# Helical contacts between a minibinder and a DUF6985 protein

## The starting design

The starting design was a 78-residue minibinder set against a DUF6985 domain-containing protein from Eubacteriales, possibly represented here by a single domain. All structures and binding effects described below were computed, and none was measured in a laboratory.

Target: MTDKTFGNIEYSEDYGYIAHKNVIFGGEEQSVEVTIVCDDDEEISQFQRDAFEALLQGWEELQHKIAAAILDYYNDEEKGAYGPDDEAEYELWWPDINTEEELVKKIHMASIIIDSEYVMESKGKNPVYILFDRDWGGEDLEDNGVAVLIEDGEVTEVGYKDFAF

Starting binder: MRRPSLEQRRIAARYFQLEPILRYRLRREGLPFDEPYPEDFLLERGILDEDEIEIRREFRRQFPDKGEYLRIRDRFRR

Modelled complex:
Amino acid sequence: MTDKTFGNIEYSEDYGYIAHKNVIFGGEEQSVEVTIVCDDDEEISQFQRDAFEALLQGWEELQHKIAAAILDYYNDEEKGAYGPDDEAEYELWWPDINTEEELVKKIHMASIIIDSEYVMESKGKNPVYILFDRDWGGEDLEDNGVAVLIEDGEVTEVGYKDFAF
Amino acid sequence: MRRPSLEQRRIAARYFQLEPILRYRLRREGLPFDEPYPEDFLLERGILDEDEIEIRREFRRQFPDKGEYLRIRDRFRR
């Protein structure tokens, strides 16, 4: 099935529609899954098309805002929140990250989530979630990750991955 | 269960962010992670504070069947 905005899409009973988009993040091209959330009988809406198009139009500048926001989140909320007492092991779990350039090497785009108009209250804000895997916090955690909420080219919220589900 | 509301998602995010913290605090006390502990015990021992206890209470109120919530998580893992 082909969509004007999203290209080739597959229906998923659990999500709505799934597409793929190649983006450049941190200087590297990545193929990212795009989840277009539709409940029963919902079709992809103009609200969702507008949000995705706004994301892409502003992407070059936005990726730096994302990196800066996640950098602050890491240093303010996650770094050192738990982990081993051993100094060498602790440093493996919680690397010093001081710049956007360093941060982008420690996170990996997992997916873009474009939720339905009926869940998102904001009209004209073009809301999009982006999920990232990250290389900190040890190996013990299933489903580790960071999510950001983007509204009209700005990062308005950063949180643990479940924030976007 | 249907898709969680925006506020439910914030509650779940705080809950799962807290889980490894709780795991390592229990470990430092020599306590197993896979046992249920009364909230009074966790608070009295200083393992969790009142705000952290409230995070866990609110998650249980919003998601009384954790297994159902974990299926939501699995949907978005791709």

Binder helix 1 ran from the target's D115 and F163, past Y160 and D162, to a patch formed by Y82, G83 and W93. Helix 4 lay against the target's Y15, I113, D162 and terminal F165, while binder arginines paired with several target carboxylates. Each design was made from, and compared with, the best so far, called the incumbent. Edited residues are the binder's, and the partners named for them are the target's.

## The middle of helix 1 and the binder's ends

Design 1 carried R3N/F16Y/D74Y. R3 had touched target V37 and formed a salt bridge with D115, F16 had rested against Y160 and D162, and D74 had no consistent partner. The combination was predicted to impair binding. N3 made a hydrogen bond to D115, Y16 kept the old ring's partners, and Y74 only grazed Y15. Giving up a charge pair on an acidic surface may have contributed.

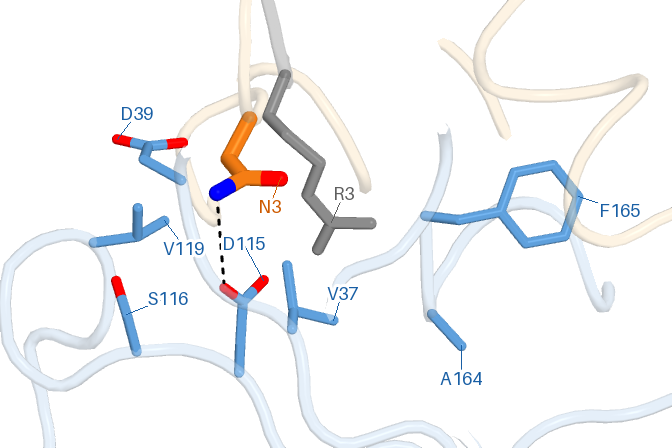
R3N near target V37 and D115, with the old side chain gray, the new one orange and target residues blue. In every panel, a dashed line is a polar contact in that particular model; only those that persist from model to model count as bonds in the text.

In design 2, F16L/R73D replaced the ring beside target Y160 and D162, along with an arginine that bridged to D143 and D162 and lay against F165. Binding was predicted to be severely impaired, and the binder could not be placed reliably. An aspartate facing these carboxylates would probably be repelled, though the lost ring may also have mattered.

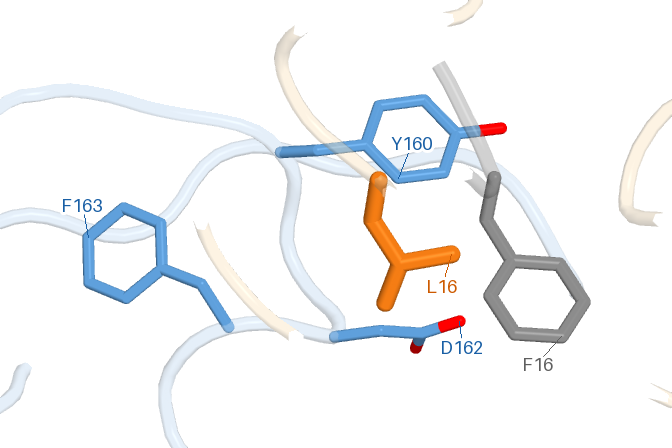
F16L with target Y160, D162 and F163.

Design 3 introduced Q17E/R77K. Q17 had hydrogen-bonded to target Y73 and touched Y160, and R77 had paired with D143. The edits were predicted to improve binding, and this design became the incumbent. E17 stayed against Y160 but lost the hydrogen bond, while K77 kept the salt bridge and gained a backbone hydrogen bond to K161. That bond may have helped secure the binder's tail, but the contacts did not clearly explain the gain.

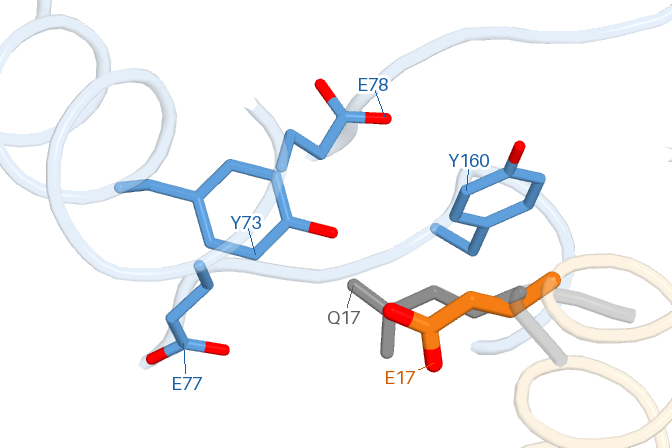
Q17E among target Y73, E77, E78 and Y160.

## Helix 1 along the Y82 patch and F163

Design 4 combined R3Q/I21W/R28K. In the incumbent, R3 touched target Y15 and V37, bridged to D115 and hydrogen-bonded to the A164 backbone; I21 touched Y82, and R28 paired with D85. Predicted binding was essentially unchanged, so the incumbent stayed. Q3 kept only nonpolar contacts, W21 spread across Y82, G83, P84 and W93, and K28 switched to E89. The broader aromatic contact may have offset the losses at position 3.

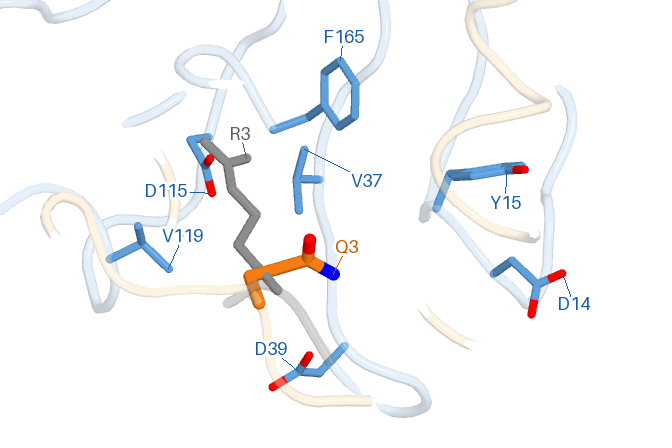
R3Q beside target Y15, V37, D115 and V119.

The edits in design 5 were L6H/R10E/Y24K. L6 had only brushed target Y129 and F163, R10 had bridged to E157, and Y24 had covered Y82, G83, P84 and W93. They were predicted to impair binding greatly. The binder shifted, with H6 hydrogen-bonding to K123 and Y129, and E10 pairing with K123 but sitting close to the like-charged E157. K24 reached the G80 backbone and retained only Y82 from the old patch. Repulsion and the missing ring were both plausible causes.

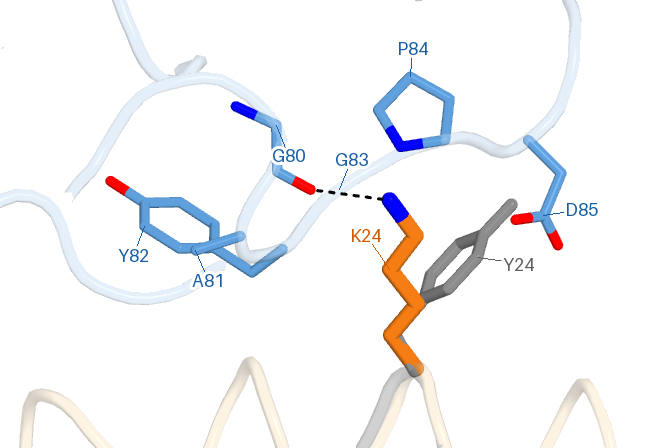
Y24K near target G80, Y82, G83 and P84, with the old binder laid onto the new pose.

Design 6 made the edits R9K/F16V. R9 had hydrogen-bonded to target Y129 and the F163 backbone while lying against F163 and F165, and F16 had touched D162. A large impairment of binding was predicted, with no dependable placement of the binder. Lysine keeps the charge but lacks arginine's flat, branched hydrogen-bonding group, and valine is small and poorly suited to helices, so either edit could have been responsible.

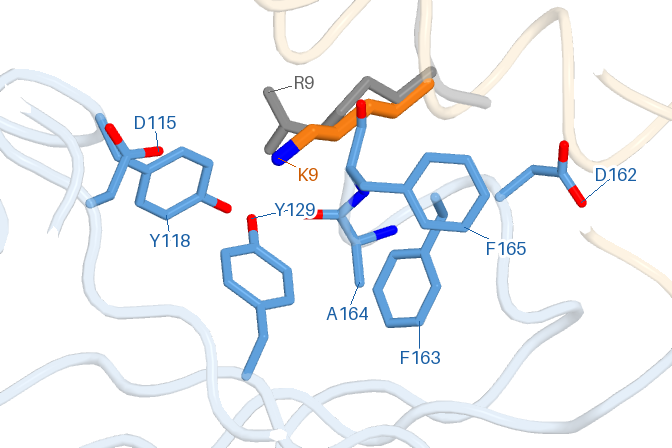
R9K near target Y129, F163 and F165, with the variant laid onto the earlier design's pose.

A13V/F16A, in design 7, altered residues a helical turn apart: A13 had sat against target D162 and F163, and F16 against D162. The pair was predicted to impair binding sharply and left the binding geometry uncertain. Valine may have crowded a close approach of the helix, while alanine would have removed the ring's cover over D162.

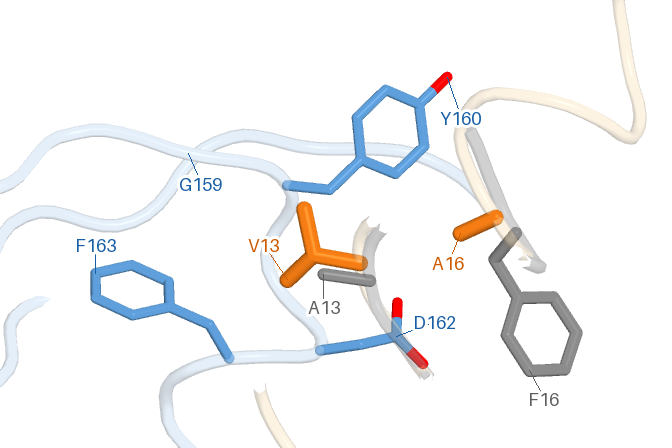
A13V/F16A beside target Y160, D162 and F163, with the variant laid onto the earlier design's pose.

## The F165 surface and neighboring contacts

Design 8 carried Y24F/F76R. Y24 had lain on the target's Y82 patch, and F76 had nestled among Y15, I113, L131 and F165, with a backbone hydrogen bond to K161. This design was predicted to impair binding substantially. F24 retained Y82, G83 and W93, whereas R76 kept Y15 and F165 but lost I113, L131 and K161. Putting a charge into that hydrophobic site seemed the likelier cause.

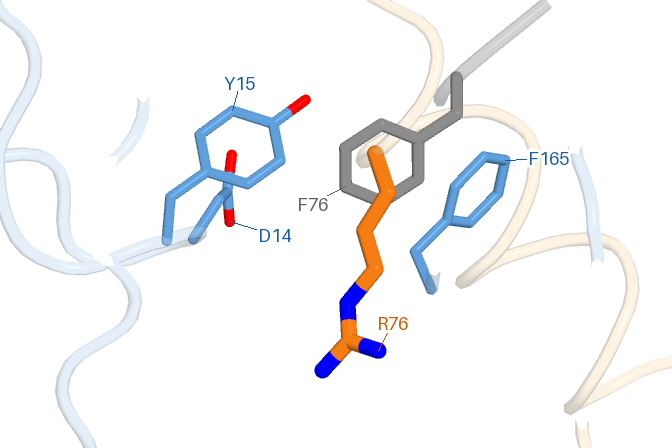
F76R with target D14, Y15 and F165, with the old binder laid onto the new pose.

Design 9 combined R9L/F16Y/R75E. R9 had engaged target Y129, F163 and F165, F16 had touched D162, and R75 had bridged to E33 and hydrogen-bonded to T35. The prediction was for heavily impaired binding, without a credible bound arrangement. Leucine cannot make R9's side-chain hydrogen bonds, and E75 would face an acidic partner. F16Y had been compatible with a defined complex in design 1, which cast more suspicion on the other edits.

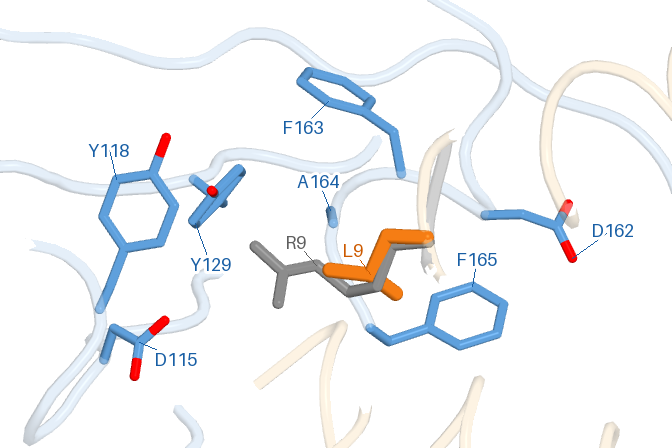
R9L near target Y129, F163 and F165, with the variant laid onto the earlier design's pose.

In design 10, the edits were L6R/R10V/Y24F. L6 had made marginal contact with target Y129 and F163, R10 had paired with E157, and Y24 had covered the Y82 patch. Together they were predicted to improve binding, and all were carried forward in the new incumbent. R6 took over the E157 salt bridge, V10 had no consistent partner, and F24 kept Y82, G83 and W93. Elsewhere, binder R78 gained bonds to D135 and the R134 backbone. Position 6 may have offered a better approach to E157, though no edit was tested alone. The presence of Y24F here also pointed to F76R as the liability in design 8.

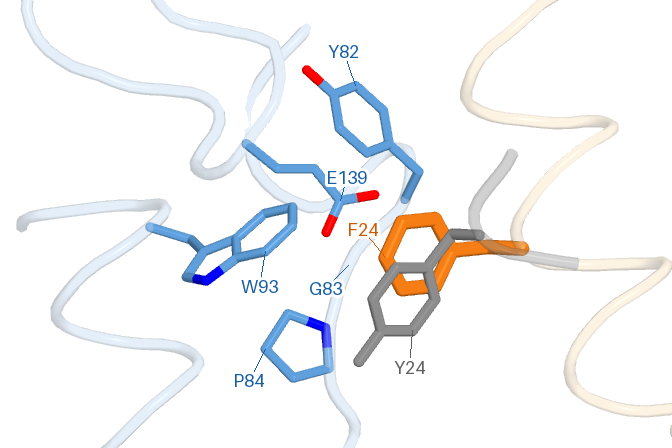
Y24F against target Y82, G83, P84 and W93.

## Side-chain size along helices 1 and 4

Design 11 introduced R9Y/F24I/R27K. R9 had bonded to target Y129 and the F163 backbone and touched A164 and F165; F24 had lain on Y82, G83 and W93, and R27 had no regular partner. These edits were predicted to impair binding severely, and no trustworthy complex emerged. Tyrosine probably could not reproduce arginine's bonding, and isoleucine offered no flat face to the aromatic patch.

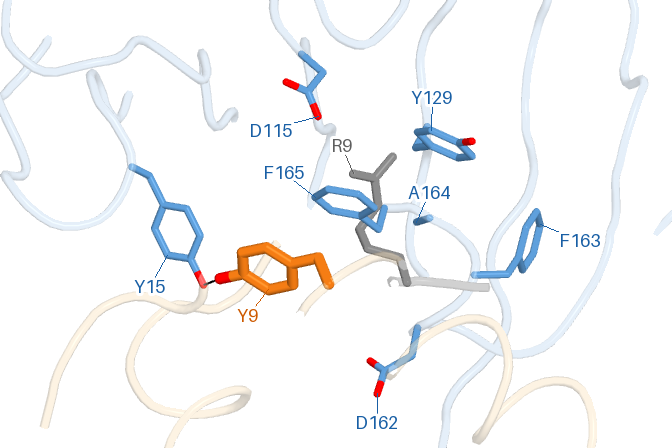
R9Y near target Y129, F163, A164 and F165.

P20E/F24W/I72F made up design 12. P20 had touched target Y82, F24 the surrounding patch, and I72 the ring of F165. Binding was predicted to be impaired. E20 stayed on Y82, W24 added P84 and F72 added Y15, but binder F76 lost I113 and binder R73 lost its hydrogen bond to N144. The extra bulk may have displaced helix 4, and another carboxylate may have been unwelcome on this acidic target.

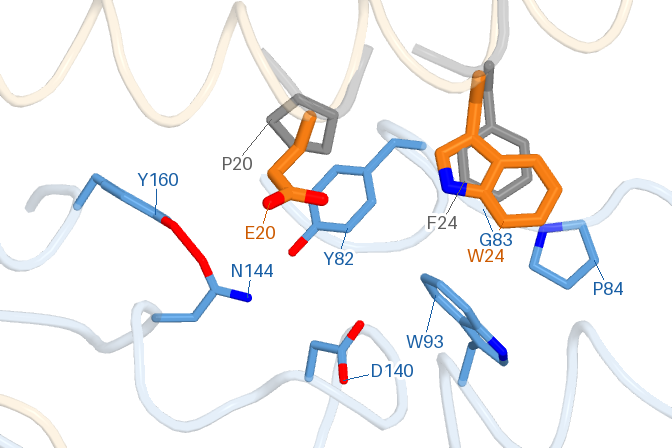
F24W and P20E near target Y82, G83, P84, W93 and D140.

Design 13 carried R3H/I72L/R75Q. R3 had touched target Y15 and V37 and bonded to D115 and the A164 backbone, I72 had touched F165, and R75 now lay against Y15. The set was predicted to impair binding strongly. H3 kept only the nonpolar contacts, L72 added Y15, and Q75 moved to D14. Binder R9 turned to D115 and gave up its hydrogen bonds to Y129 and F163. That rearrangement, with the reduced positive charge, may explain why the penalty was large when R3Q had been tolerated in design 4.

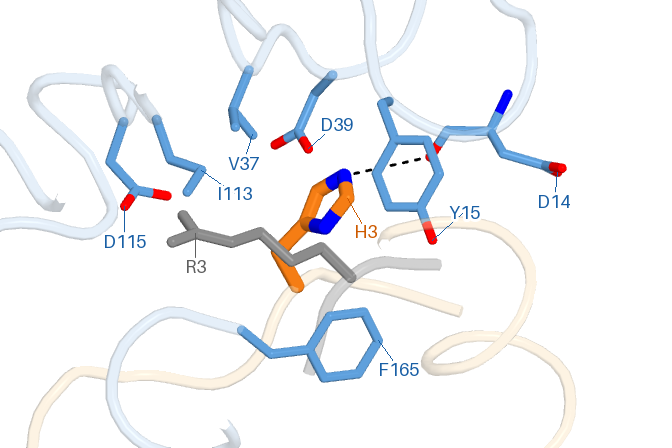
R3H beside target Y15, V37 and D115.

## Around D162 and the target's C terminus

Design 14 combined Y69F/R73L/K77R. Y69 had hydrogen-bonded to target D162; R73 had bridged to D162, bonded to N144 and touched F165; K77 had rested on D143. A steep impairment of binding was predicted, and the binder's position was unresolved. Since R77 had been accommodated in the starting design, stripping D162 of its polar partners was the more likely explanation.

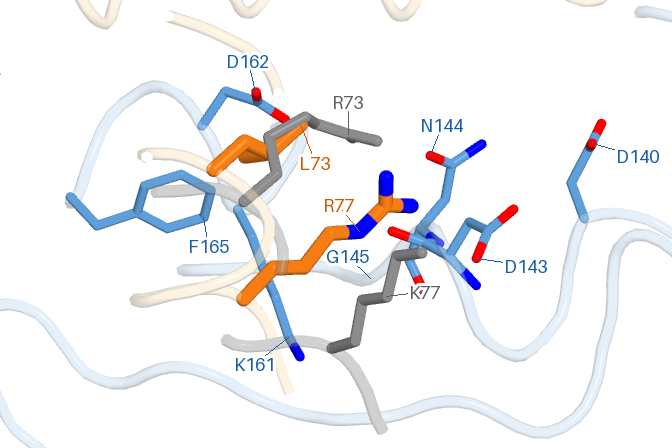
R73L and K77R near target D143, N144, D162 and F165, with the variant laid onto the earlier design's pose.

Design 15 made the edits R9Q/E17G/F76M. R9 had engaged target Y129 and F163 through F165, E17 had touched Y160 near the like-charged E77, and F76 had contacted I113, L131 and F165. They were predicted to impair binding greatly, again without a reliable placement. Glutamine lacks arginine's reach and charge, glycine can destabilize a helix, and methionine lacks a rigid ring, so any of them could have contributed.

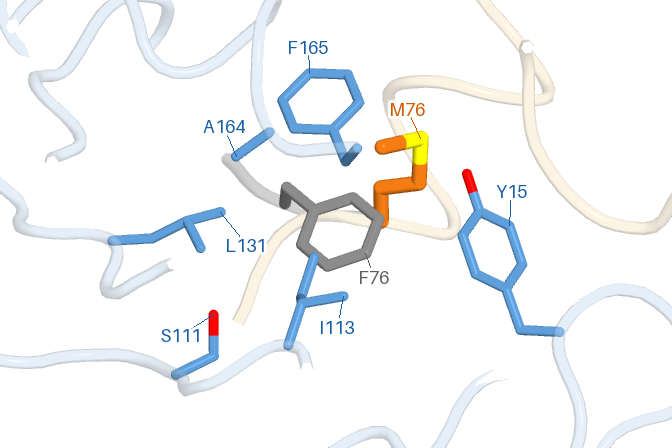
F76M among target I113, L131 and F165, with the variant laid onto the earlier design's pose.

## The resulting interface

The best overall was design 10, which differed from the start by L6R/R10V/Q17E/Y24F/R77K. It was predicted to improve binding greatly over the starting design, and its interface was modelled with confidence.

Final binder: MRRPSREQRVIAARYFELEPILRFRLRREGLPFDEPYPEDFLLERGILDEDEIEIRREFRRQFPDKGEYLRIRDRFKR

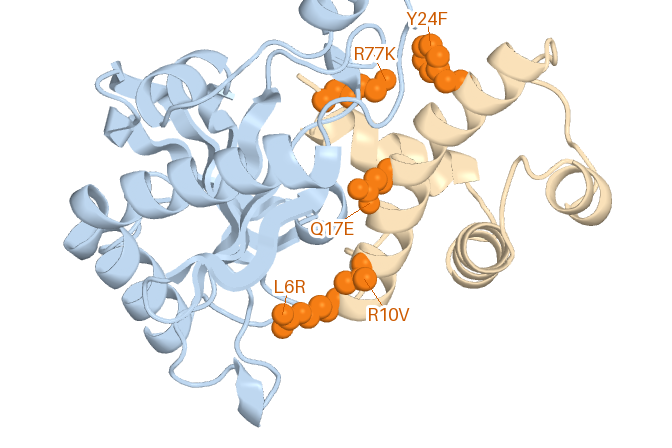
The final complex, with the target pale blue, the binder pale orange and the side chains that differ from the start as orange spheres.

Because edits always came in groups, preferences at single positions remained inferences. The predictions favored a binder that enclosed the target's C-terminal residues, with arginine at 9 bonding to Y129 and the F163 backbone, and arginine at 73 and tyrosine at 69 serving D162. They favored a small alanine at 13 and phenylalanine at 16 beside D162, phenylalanine at 76 against I113, L131 and F165, and phenylalanine or tyrosine at 24 on the Y82 and W93 patch. Around this core, they favored arginines facing D115 from position 3 and E157 from position 6, although position 3 allowed some latitude.

The predictions argued against replacing binder R9, even with lysine, removing the rings at 16, 24 or 76, and placing acids at 10, 73 or 75 opposite target carboxylates. E17 showed that an acid could be accommodated elsewhere. Larger side chains that merely touched more of the target brought no predicted advantage.